Side-chain changes in a nanobody against citrate lyase ligase

The target is the N-acetyltransferase domain of [citrate [pro-3S]-lyase] ligase from Klebsiella pneumoniae.

Target sequence: MTLILKRVQLLKDKPRREAIDRFLRQHQLSLEADCEMAIIAEYQQRLVGCGAIAGNVLKCIAIDPSLQGEGLSLKLLTELLTLAYELGRSELFLFTKPCNAALFSGAGFWPIAQAGDRAVLMENSRE

Starting nanobody, numbered sequentially along the chain: QVQLQESGGGLVQPGGSLRLSCAASGTNFSFSLMGWYRQAPGKERELVASIDSDGIAIYAESVEGRFTISRDNVKNTLYLQMNSLKPEDTAMYYCRDYNYRSWGQGTQVTVSS

Predicted complex (target, then binder):
């Protein structure tokens, strides 16, 4: 199995930006205009996962359901974090559904606040 | 450069209400994760409420049911409606844009009998 993670400069790579947006729309998401950089995962040259950075917020994280049992989620998120740190962004946030919290906790995020089962705000800088 | 300007603070009696506003510029406000924090004298700044770009809100337990965060993406303005105010709500209130690590200058809320 060959999974390849790639970094994308969203403002400089319009074809990749459009491909990522199409992928996200299949997951009832869209690539938002404030996103600067993305990590994409490709399997046999097919886009199977992505996550994006907008300043200090991680967003637009989606993974092909057929590949979720391969540890792809954590690999993608780890690379996204590495990229964020290289950009000088050490205090990171995300806003997600509580059912996803275990994935992000595995990558070092901690819940700050939660609204029932609708939303959780998480950060990576718990002391 | 992101600029955030809070307003609407003041002196109010316990049980009263205030509405805070935060005007944002230099940001993609419609896509930003936004929040209100507060800092009482001698204490660390603490989360009050946050709201994502889709309007989904989260509250600190101490204010849930009394405070409502909202946003107007046309006016690029964040709001905090504060009802049933208590003396322990006395603090400097700060607007935050999480995406760009930006803070406003703060607006003082004082709840005094």
């Amino acid at each position: 199995m060959t999974l390849i993670l790639k970094r994308v400069q969203l403002l400089k790579d319009k074809p990749r930006r459009e491909a990522i947006d199409r992928f996200l729309r299949q997951h009832q998401l869209s690539l938002e205009a404030d996103c600067e950089m993305a990590i994409i995962a490709e399997y046999q040259q097919r886009l199977v996962g992505c996550g994006a950075i907008a300043g200090n917020v991680l967003k637009c994280i989606a993974i092909d359901p057929s590949l979720q049992g391969e540890g792809l989620s954590l690999k993608l998120l780890t690379e996204l974090l590495t990229l964020a740190y290289e950009l000088g962004r050490s205090e990171l946030f995300l806003f997600t559904k509580p059912c996803n919290a275990a994935l992000f906790s595995g990558a070092g995020f901690w819940p700050i606040a939660q609204a029932g089962d609708r939303a959780v705000l998480m950060e990576n800088s718990r002391e | 450069q992101v600029q955030l300007q809070e307003s609407g603070g003041g002196l109010v009696q316990p049980g009263g209400s205030l509405r805070l506003s935060c005007a944002a510029s230099g940001t993609n406000f419609s896509f930003s994760l936004m929040g209100w924090y507060r800092q009482a004298p001698g204490k660390e700044r603490e989360l009050v409420a946050s709201i994502d770009s889709d309007g989904i809100a989260i509250y600190a337990e101490s204010v849930e049911g009394r405070f409502t965060i909202s946003r107007d993406n046309v006016k690029n303005t964040l709001y905090l409606q504060m009802n049933s105010l208590k003396p322990e709500d006395t603090a400097m209130y700060y607007c935050r844009d999480y995406n760009y690590r930006s803070w406003g200058q703060g607006t003082q809320v004082t709840v005094s009998s």

All structures are computed, and whether a change strengthens, weakens or maintains binding is likewise predicted rather than measured.

The first mutant alters the binder by Leu33Tyr, and its predicted grip on the target loosens. Leu33, in the binder's CDR1 loop, rests against target Val57 and Phe95, two hydrophobic strand residues. With tyrosine, the binder cannot be placed reliably. A longer, rigid ring with a polar tip may fit this patch poorly. The starting design remains the current lead.

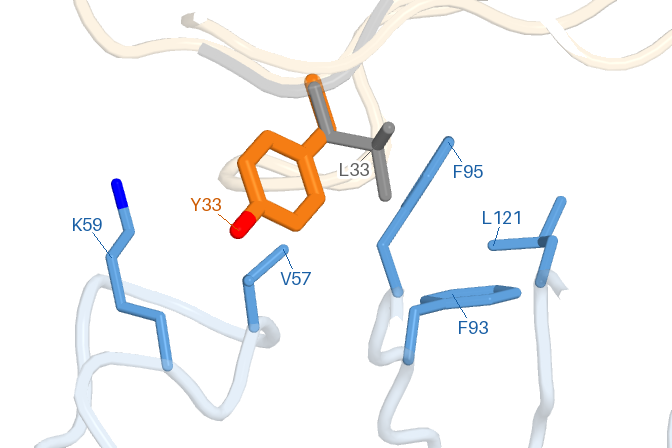
Leu33Tyr near target Val57, Phe93 and Phe95, with the old side chain in gray, the new one in orange and target residues in blue. These views use one predicted model apiece and draw its polar contacts as dashes; some don't hold up in repeat predictions, and the text doesn't count them.

Versus the current lead, the mutant with Phe31Tyr and Asp52Leu is probably the weaker binder. Binder Phe31, in CDR1, lies along the target loop of Glu32, Ala33 and Asp34, and its backbone hydrogen-bonds to target Lys59. Binder Asp52, in CDR2, touches target Phe95. Leucine might seem a natural partner for that ring, but the mutant's position is uncertain and the two effects cannot be separated. Neither change is kept.

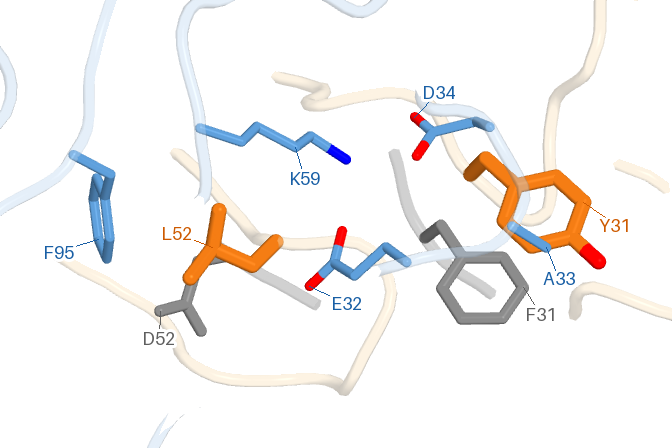
Phe31Tyr and Asp52Leu with target Glu32, Ala33, Asp34, Lys59 and Phe95.

With Leu33Ile and Tyr98Lys, the binder is predicted to underperform the lead by a wide margin. Binder Tyr98, in CDR3, normally meets target Phe93 and Leu121. Lysine brings a charge to this nonpolar surface, while isoleucine moves the branch point of the side chain facing Val57 and Phe95. Either could disturb the fit, and no dependable binding arrangement emerges.

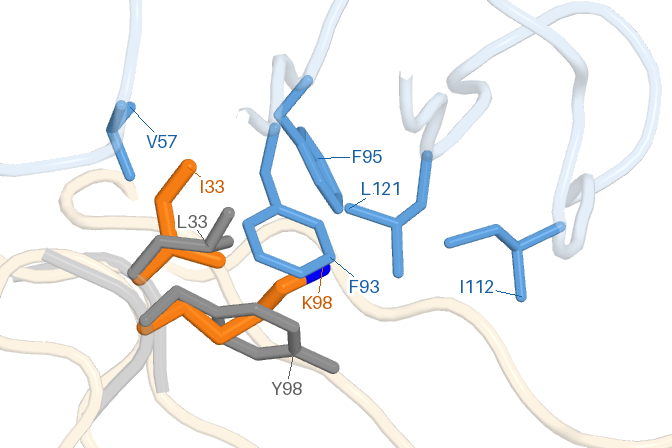
Tyr98Lys and Leu33Ile laid onto the earlier pose, near target Val57, Phe93, Phe95 and Leu121.

Next to the lead, the Arg101Leu mutant is expected to bind better. Arg101, in the binder's CDR3, contacts only target Asn56. Leucine retains that contact and also settles against Glu91 and Phe93. The likely benefit is a compact hydrocarbon side chain covering part of an aromatic ring. This mutant becomes the current lead.

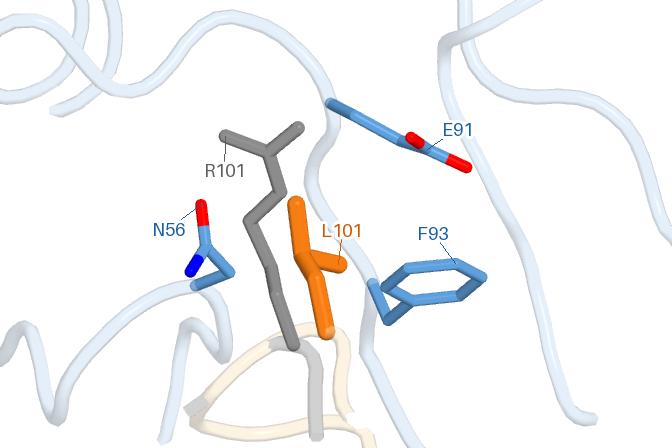
Arg101Leu beside target Asn56, Glu91 and Phe93.

Carrying Asn28Ile and Leu101Arg, the binder is predicted to bind worse than the lead. In CDR1, Asn28 only grazes target Asp34, whereas isoleucine sits against it. The restored arginine forms a salt bridge with target Glu91 but lacks leucine's contact with Phe93, and binder Ile58 picks up target Ala115. The additions apparently fail to repay the lost hydrophobic contact, although Asn28Ile cannot be judged separately. Leu101 stays.

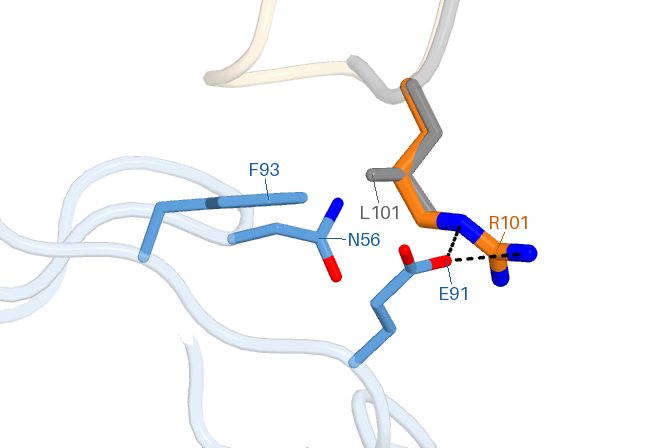
Leu101Arg beside target Asn56, Glu91 and Phe93.

The change Tyr98Ser greatly loosens the binder's modelled grip. The tyrosine ring spans target Phe93 and Leu121, and the mutant has no well-defined position on the target. Serine keeps a hydroxyl but offers almost no nonpolar surface, which suggests that the ring is what matters here.

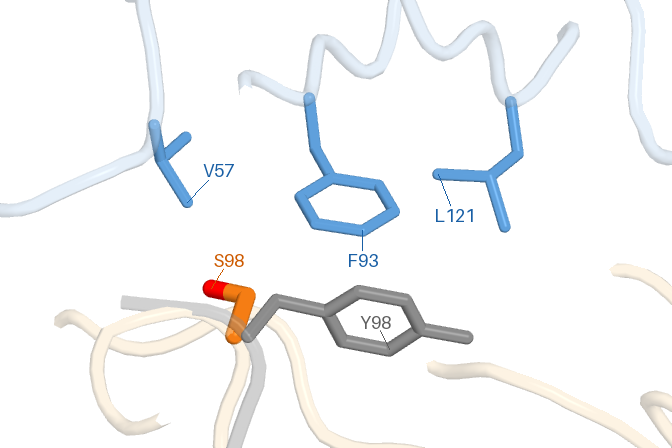
Tyr98Ser laid onto the earlier pose, near target Val57, Phe93 and Leu121.

Against the lead, the mutant with Phe31Asn and Leu101Lys is probably a far weaker binder. Asparagine removes the ring lying along target residues 32 to 34, and lysine puts a flexible, charged chain where leucine meets Phe93. The resulting complex is too uncertain to interpret. Two hydrophobic side chains turn polar at once, so neither change can take the blame alone.

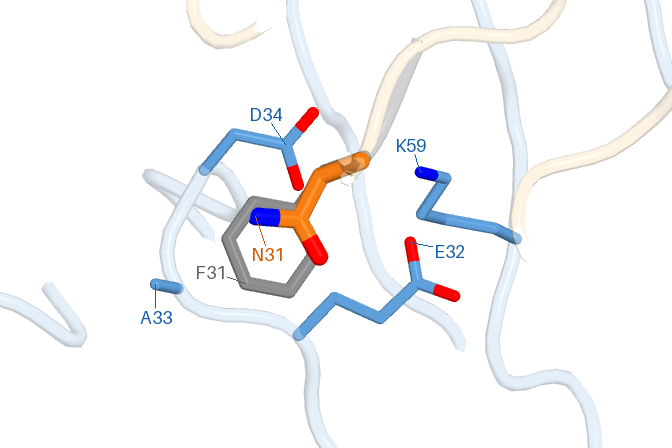
Phe31Asn with target Glu32, Ala33, Asp34 and Lys59.

With Phe31Tyr, Ser32His and Tyr98Phe, the binder is computed to outperform the lead. Tyr31 preserves the loop contacts and the backbone hydrogen bond to target Lys59. His32 brushes target Asp34, where serine has no steady partner. Phe98 still meets Phe93 and Leu121, so the hydroxyl appears dispensable, and framework Leu47 of the binder now reaches Leu121 too. All three changes pass into the new lead and share the credit. Since Tyr31 is tolerated here, Asp52Leu becomes the likelier liability in the second mutant.

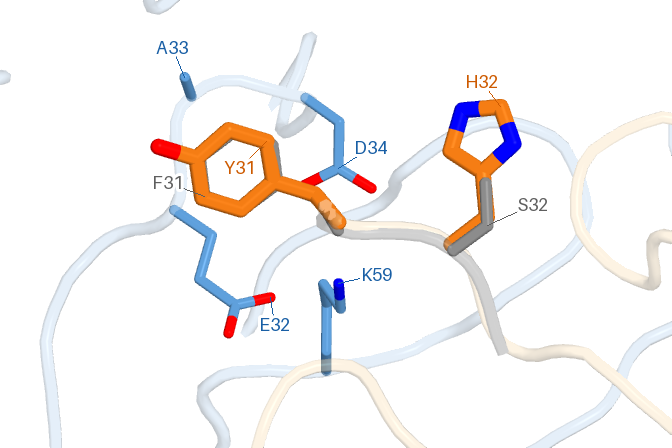
Phe31Tyr and Ser32His along target Glu32, Ala33, Asp34 and Lys59.

Compared with this lead, the mutant with Met34Leu and Asp52Thr is predicted to bind better. Binder position 34, in CDR1, has no lasting target contact with either side chain. Threonine touches target Phe95 as aspartate does, but without a charge beside the ring, which may help. Binder Asp54 also ceases to sit near the like-charged target Glu32. Ile58 gains Ala115, while Ile56 eases off Phe95 and Phe98 off Leu121. These mixed shifts identify no single cause, and both changes are carried forward.

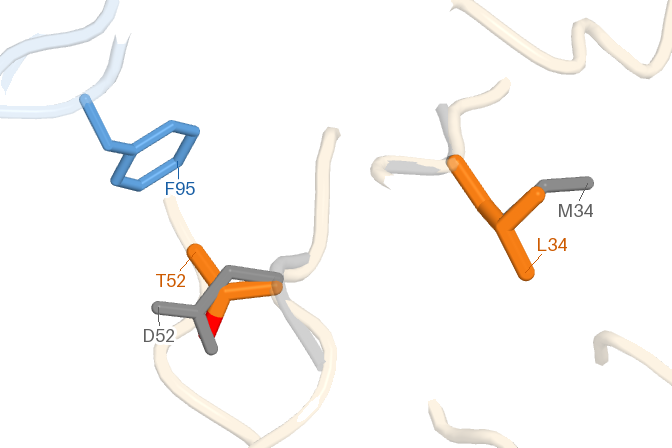
Asp52Thr and Met34Leu, with target Phe95.

Carrying Tyr31Trp and Arg96Thr, the binder is expected to bind worse than the lead. Arg96, in CDR3, forms a salt bridge with target Glu91 and leans on Phe93, whereas threonine finds no stable partner. The binder shifts, and Trp31 lands on target Gly108 and Arg126, away from the loop that tyrosine covers. Binder Leu47, Ser53 and Ile58 lose their respective contacts with target Ile112, Glu32 and Leu121. The larger ring, the missing salt bridge or both could drive the move.

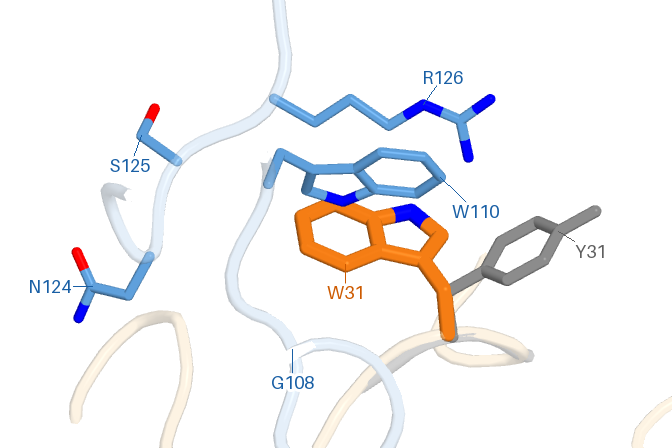
Tyr31Trp, with the old binder laid onto the new pose, near target Gly108, Trp110 and Arg126.

Altering the binder by Ile56Glu and Leu101Gly loosens its predicted hold. Ile56, in CDR2, only skims target Phe95 and Ala119, while glutamate lies against Phe95 and pairs with Arg118. Glycine, however, gives up Glu91 and Phe93 and scarcely reaches Asn56. Its lack of a side chain, and perhaps its added flexibility, seem to outweigh any benefit from the new salt bridge.

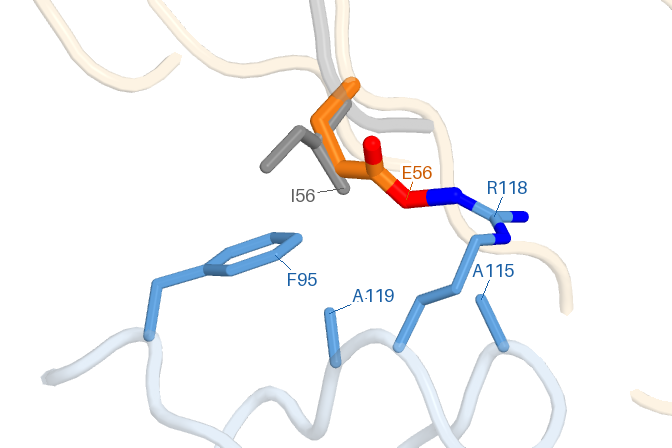
Ile56Glu near target Phe95, Ala115, Arg118 and Ala119.

Versus the lead, the single mutant Leu101Arg is probably the weaker binder. Arginine again touches target Asn56 and forms a salt bridge with Glu91, but misses Phe93, and binder Ile58 slips off Ala115. With no accompanying change, the preference for leucine is clear. An exposed ion pair competes with water and can be worth less than covering a hydrophobic surface.

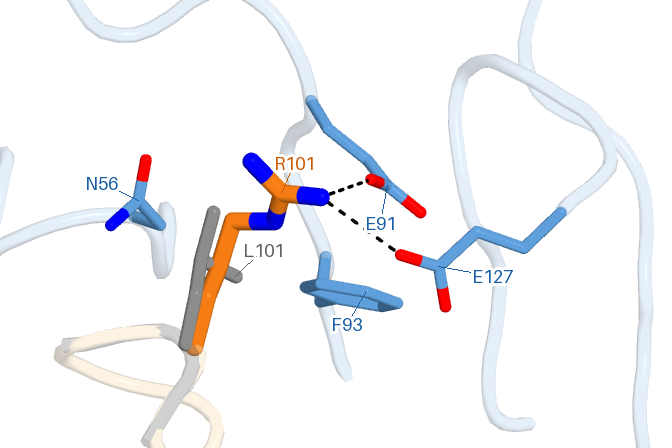
Leu101Arg among target Asn56, Glu91, Phe93 and Glu127.

With Arg96Ser, the binder is predicted to fall far short of the lead. Serine replaces neither the salt bridge to target Glu91 nor the contact with Phe93. The binder moves, with His32 leaving target Asp34 and Ile58 leaving Leu121. Both threonine and serine at position 96 thus accompany a displaced binder, suggesting that this arginine, unlike one at 101, helps fix the orientation.

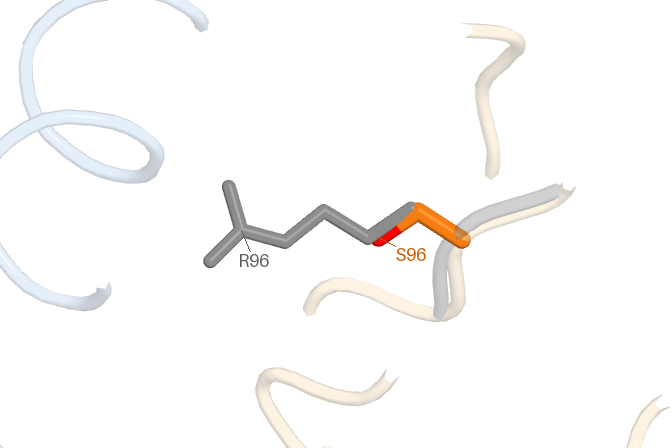
Arg96Ser, with the old binder laid onto the new pose and no target residue close enough to be drawn.

Next to the lead, the mutant with Thr52Ser and Ile58Phe is expected to bind better. Serine keeps the contact with target Phe95. In CDR2, Ile58 touches target Phe95, Ala113, Gln114, Ala115 and Leu121, and phenylalanine extends this coverage to Ala119 and Val120. Binder Tyr59 also gains a backbone-to-backbone hydrogen bond with Gln114. The broader fit plausibly offsets two drawbacks: His32 loses target Asp34, and framework Glu44 approaches the like-charged target Glu127. Both changes enter the lead.

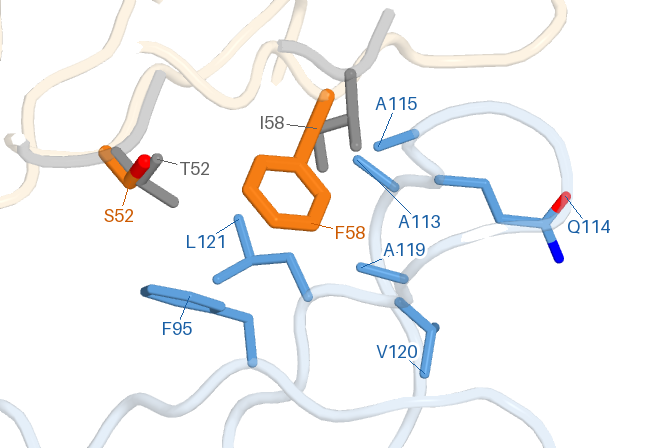
Ile58Phe and Thr52Ser near target Phe95, Ala113 to Ala115 and Ala119 to Leu121.

Carrying the CDR2 changes Ser52Tyr, Ile56Tyr and Ala57Asp, the binder is computed to bind worse than the lead. Tyr52 keeps target Phe95 and adds hydrogen bonds to Glu32 and Lys59. Tyr56 lies against Phe95 and Ala119, where isoleucine makes only glancing contact. Asp57, like alanine, hardly meets Gln114 and Ala115, and binder Leu33 gains Leu121. These richer contacts do not explain the outcome, though crowding or the cost of stripping water from polar groups may contribute. The lead is unchanged.

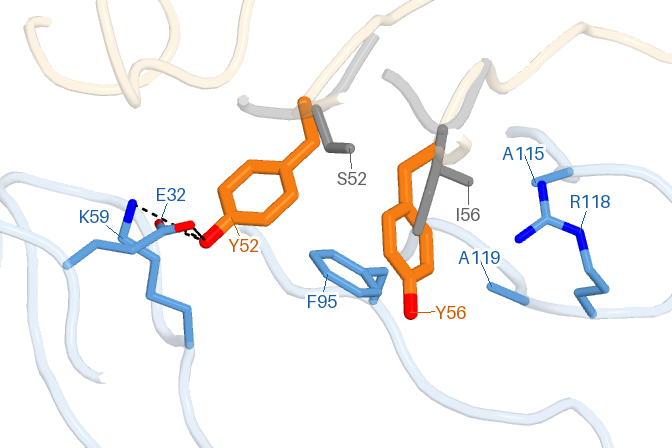
Ser52Tyr and Ile56Tyr near target Glu32, Lys59, Phe95 and Ala119.

Reversing one earlier change, Phe58Ile, loosens the modelled grip. Isoleucine covers much of the same target surface but misses Ala115, and the backbone bond between binder Tyr59 and target Gln114 disappears. The mutant falls behind even though Glu44 moves clear of Glu127, Ile56 and Phe98 regain Phe95 and Leu121, and binder Asn99 hydrogen-bonds to the backbone of target Ala54. This isolates a benefit of Phe58, whose flat ring may seat the neighboring backbone better against the target strand.

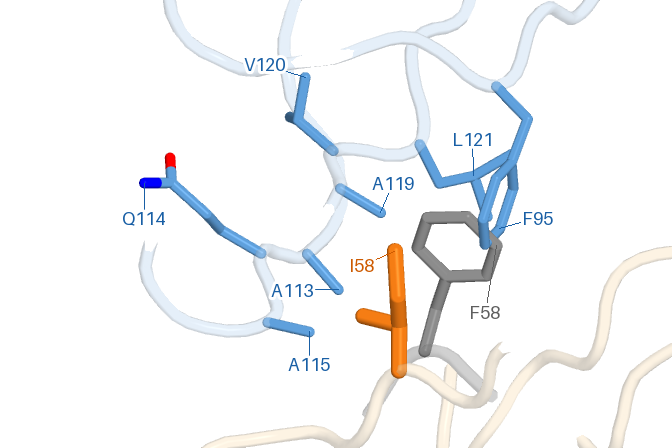
Phe58Ile against target Phe95, Ala113 to Ala115 and Ala119 to Leu121.

Relative to the lead, the Leu33Arg mutant is probably a much weaker binder. A long, charged side chain replaces the leucine on target Val57 and Phe95, and no trustworthy complex is obtained. Together with the tyrosine and isoleucine mutants, this suggests a site sensitive to both shape and polarity. Leu33 is retained.

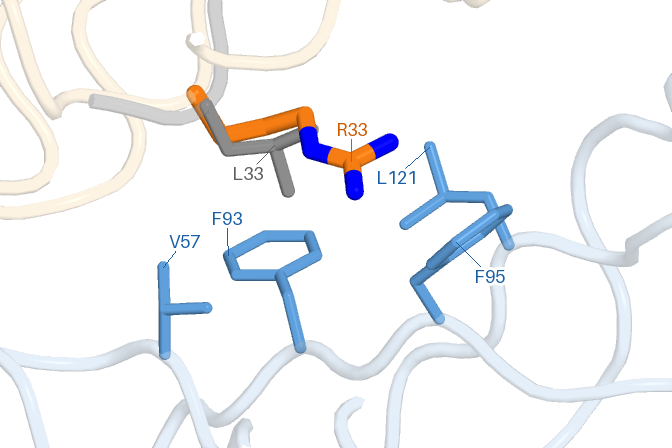
Leu33Arg near target Val57, Phe93, Phe95 and Leu121.

The best design overall is the lead established by Thr52Ser and Ile58Phe. It differs from the start by Phe31Tyr, Ser32His, Met34Leu, Asp52Ser, Ile58Phe, Tyr98Phe and Arg101Leu. It is predicted to bind far better than the starting nanobody, and its interface is modelled with confidence.

Final sequence: QVQLQESGGGLVQPGGSLRLSCAASGTNFSYHLLGWYRQAPGKERELVASISSDGIAFYAESVEGRFTISRDNVKNTLYLQMNSLKPEDTAMYYCRDFNYLSWGQGTQVTVSS

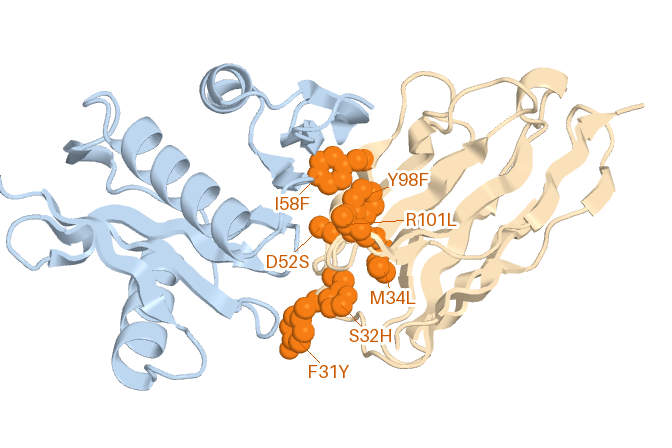
The final complex, with the target in pale blue, the binder in pale orange and side chains that differ from the start as orange spheres.

For this target, the predictions favor well-fitted hydrophobic side chains on the exposed strands. The binder is best served by leucine at 33 against target Val57 and Phe95, phenylalanine at 58 across Phe95 and the strands bearing Ala113 and Leu121, and an aromatic ring at 98 and leucine at 101 against Phe93. Position 31 suits tyrosine or phenylalanine along the target's Glu32 to Asp34 loop, while position 52 appears to prefer a small, uncharged residue such as serine or threonine.

Among polar contacts, the strongest case is for keeping binder Arg96 paired with target Glu91. The final model also has hydrogen bonds from binder Ser53 to Glu32, from the Tyr59 backbone to Gln114, and from Asn99 to Asp34 and Asn56, although these binder residues are never changed. The predictions argue against tyrosine or arginine at 33, short side chains at 96, losing the ring at 98, and charge or glycine at 101. Bulky residues at 52 fare poorly, though only in combination with other changes. Extra salt bridges and hydrogen bonds are not favored when they come at the expense of the hydrophobic fit.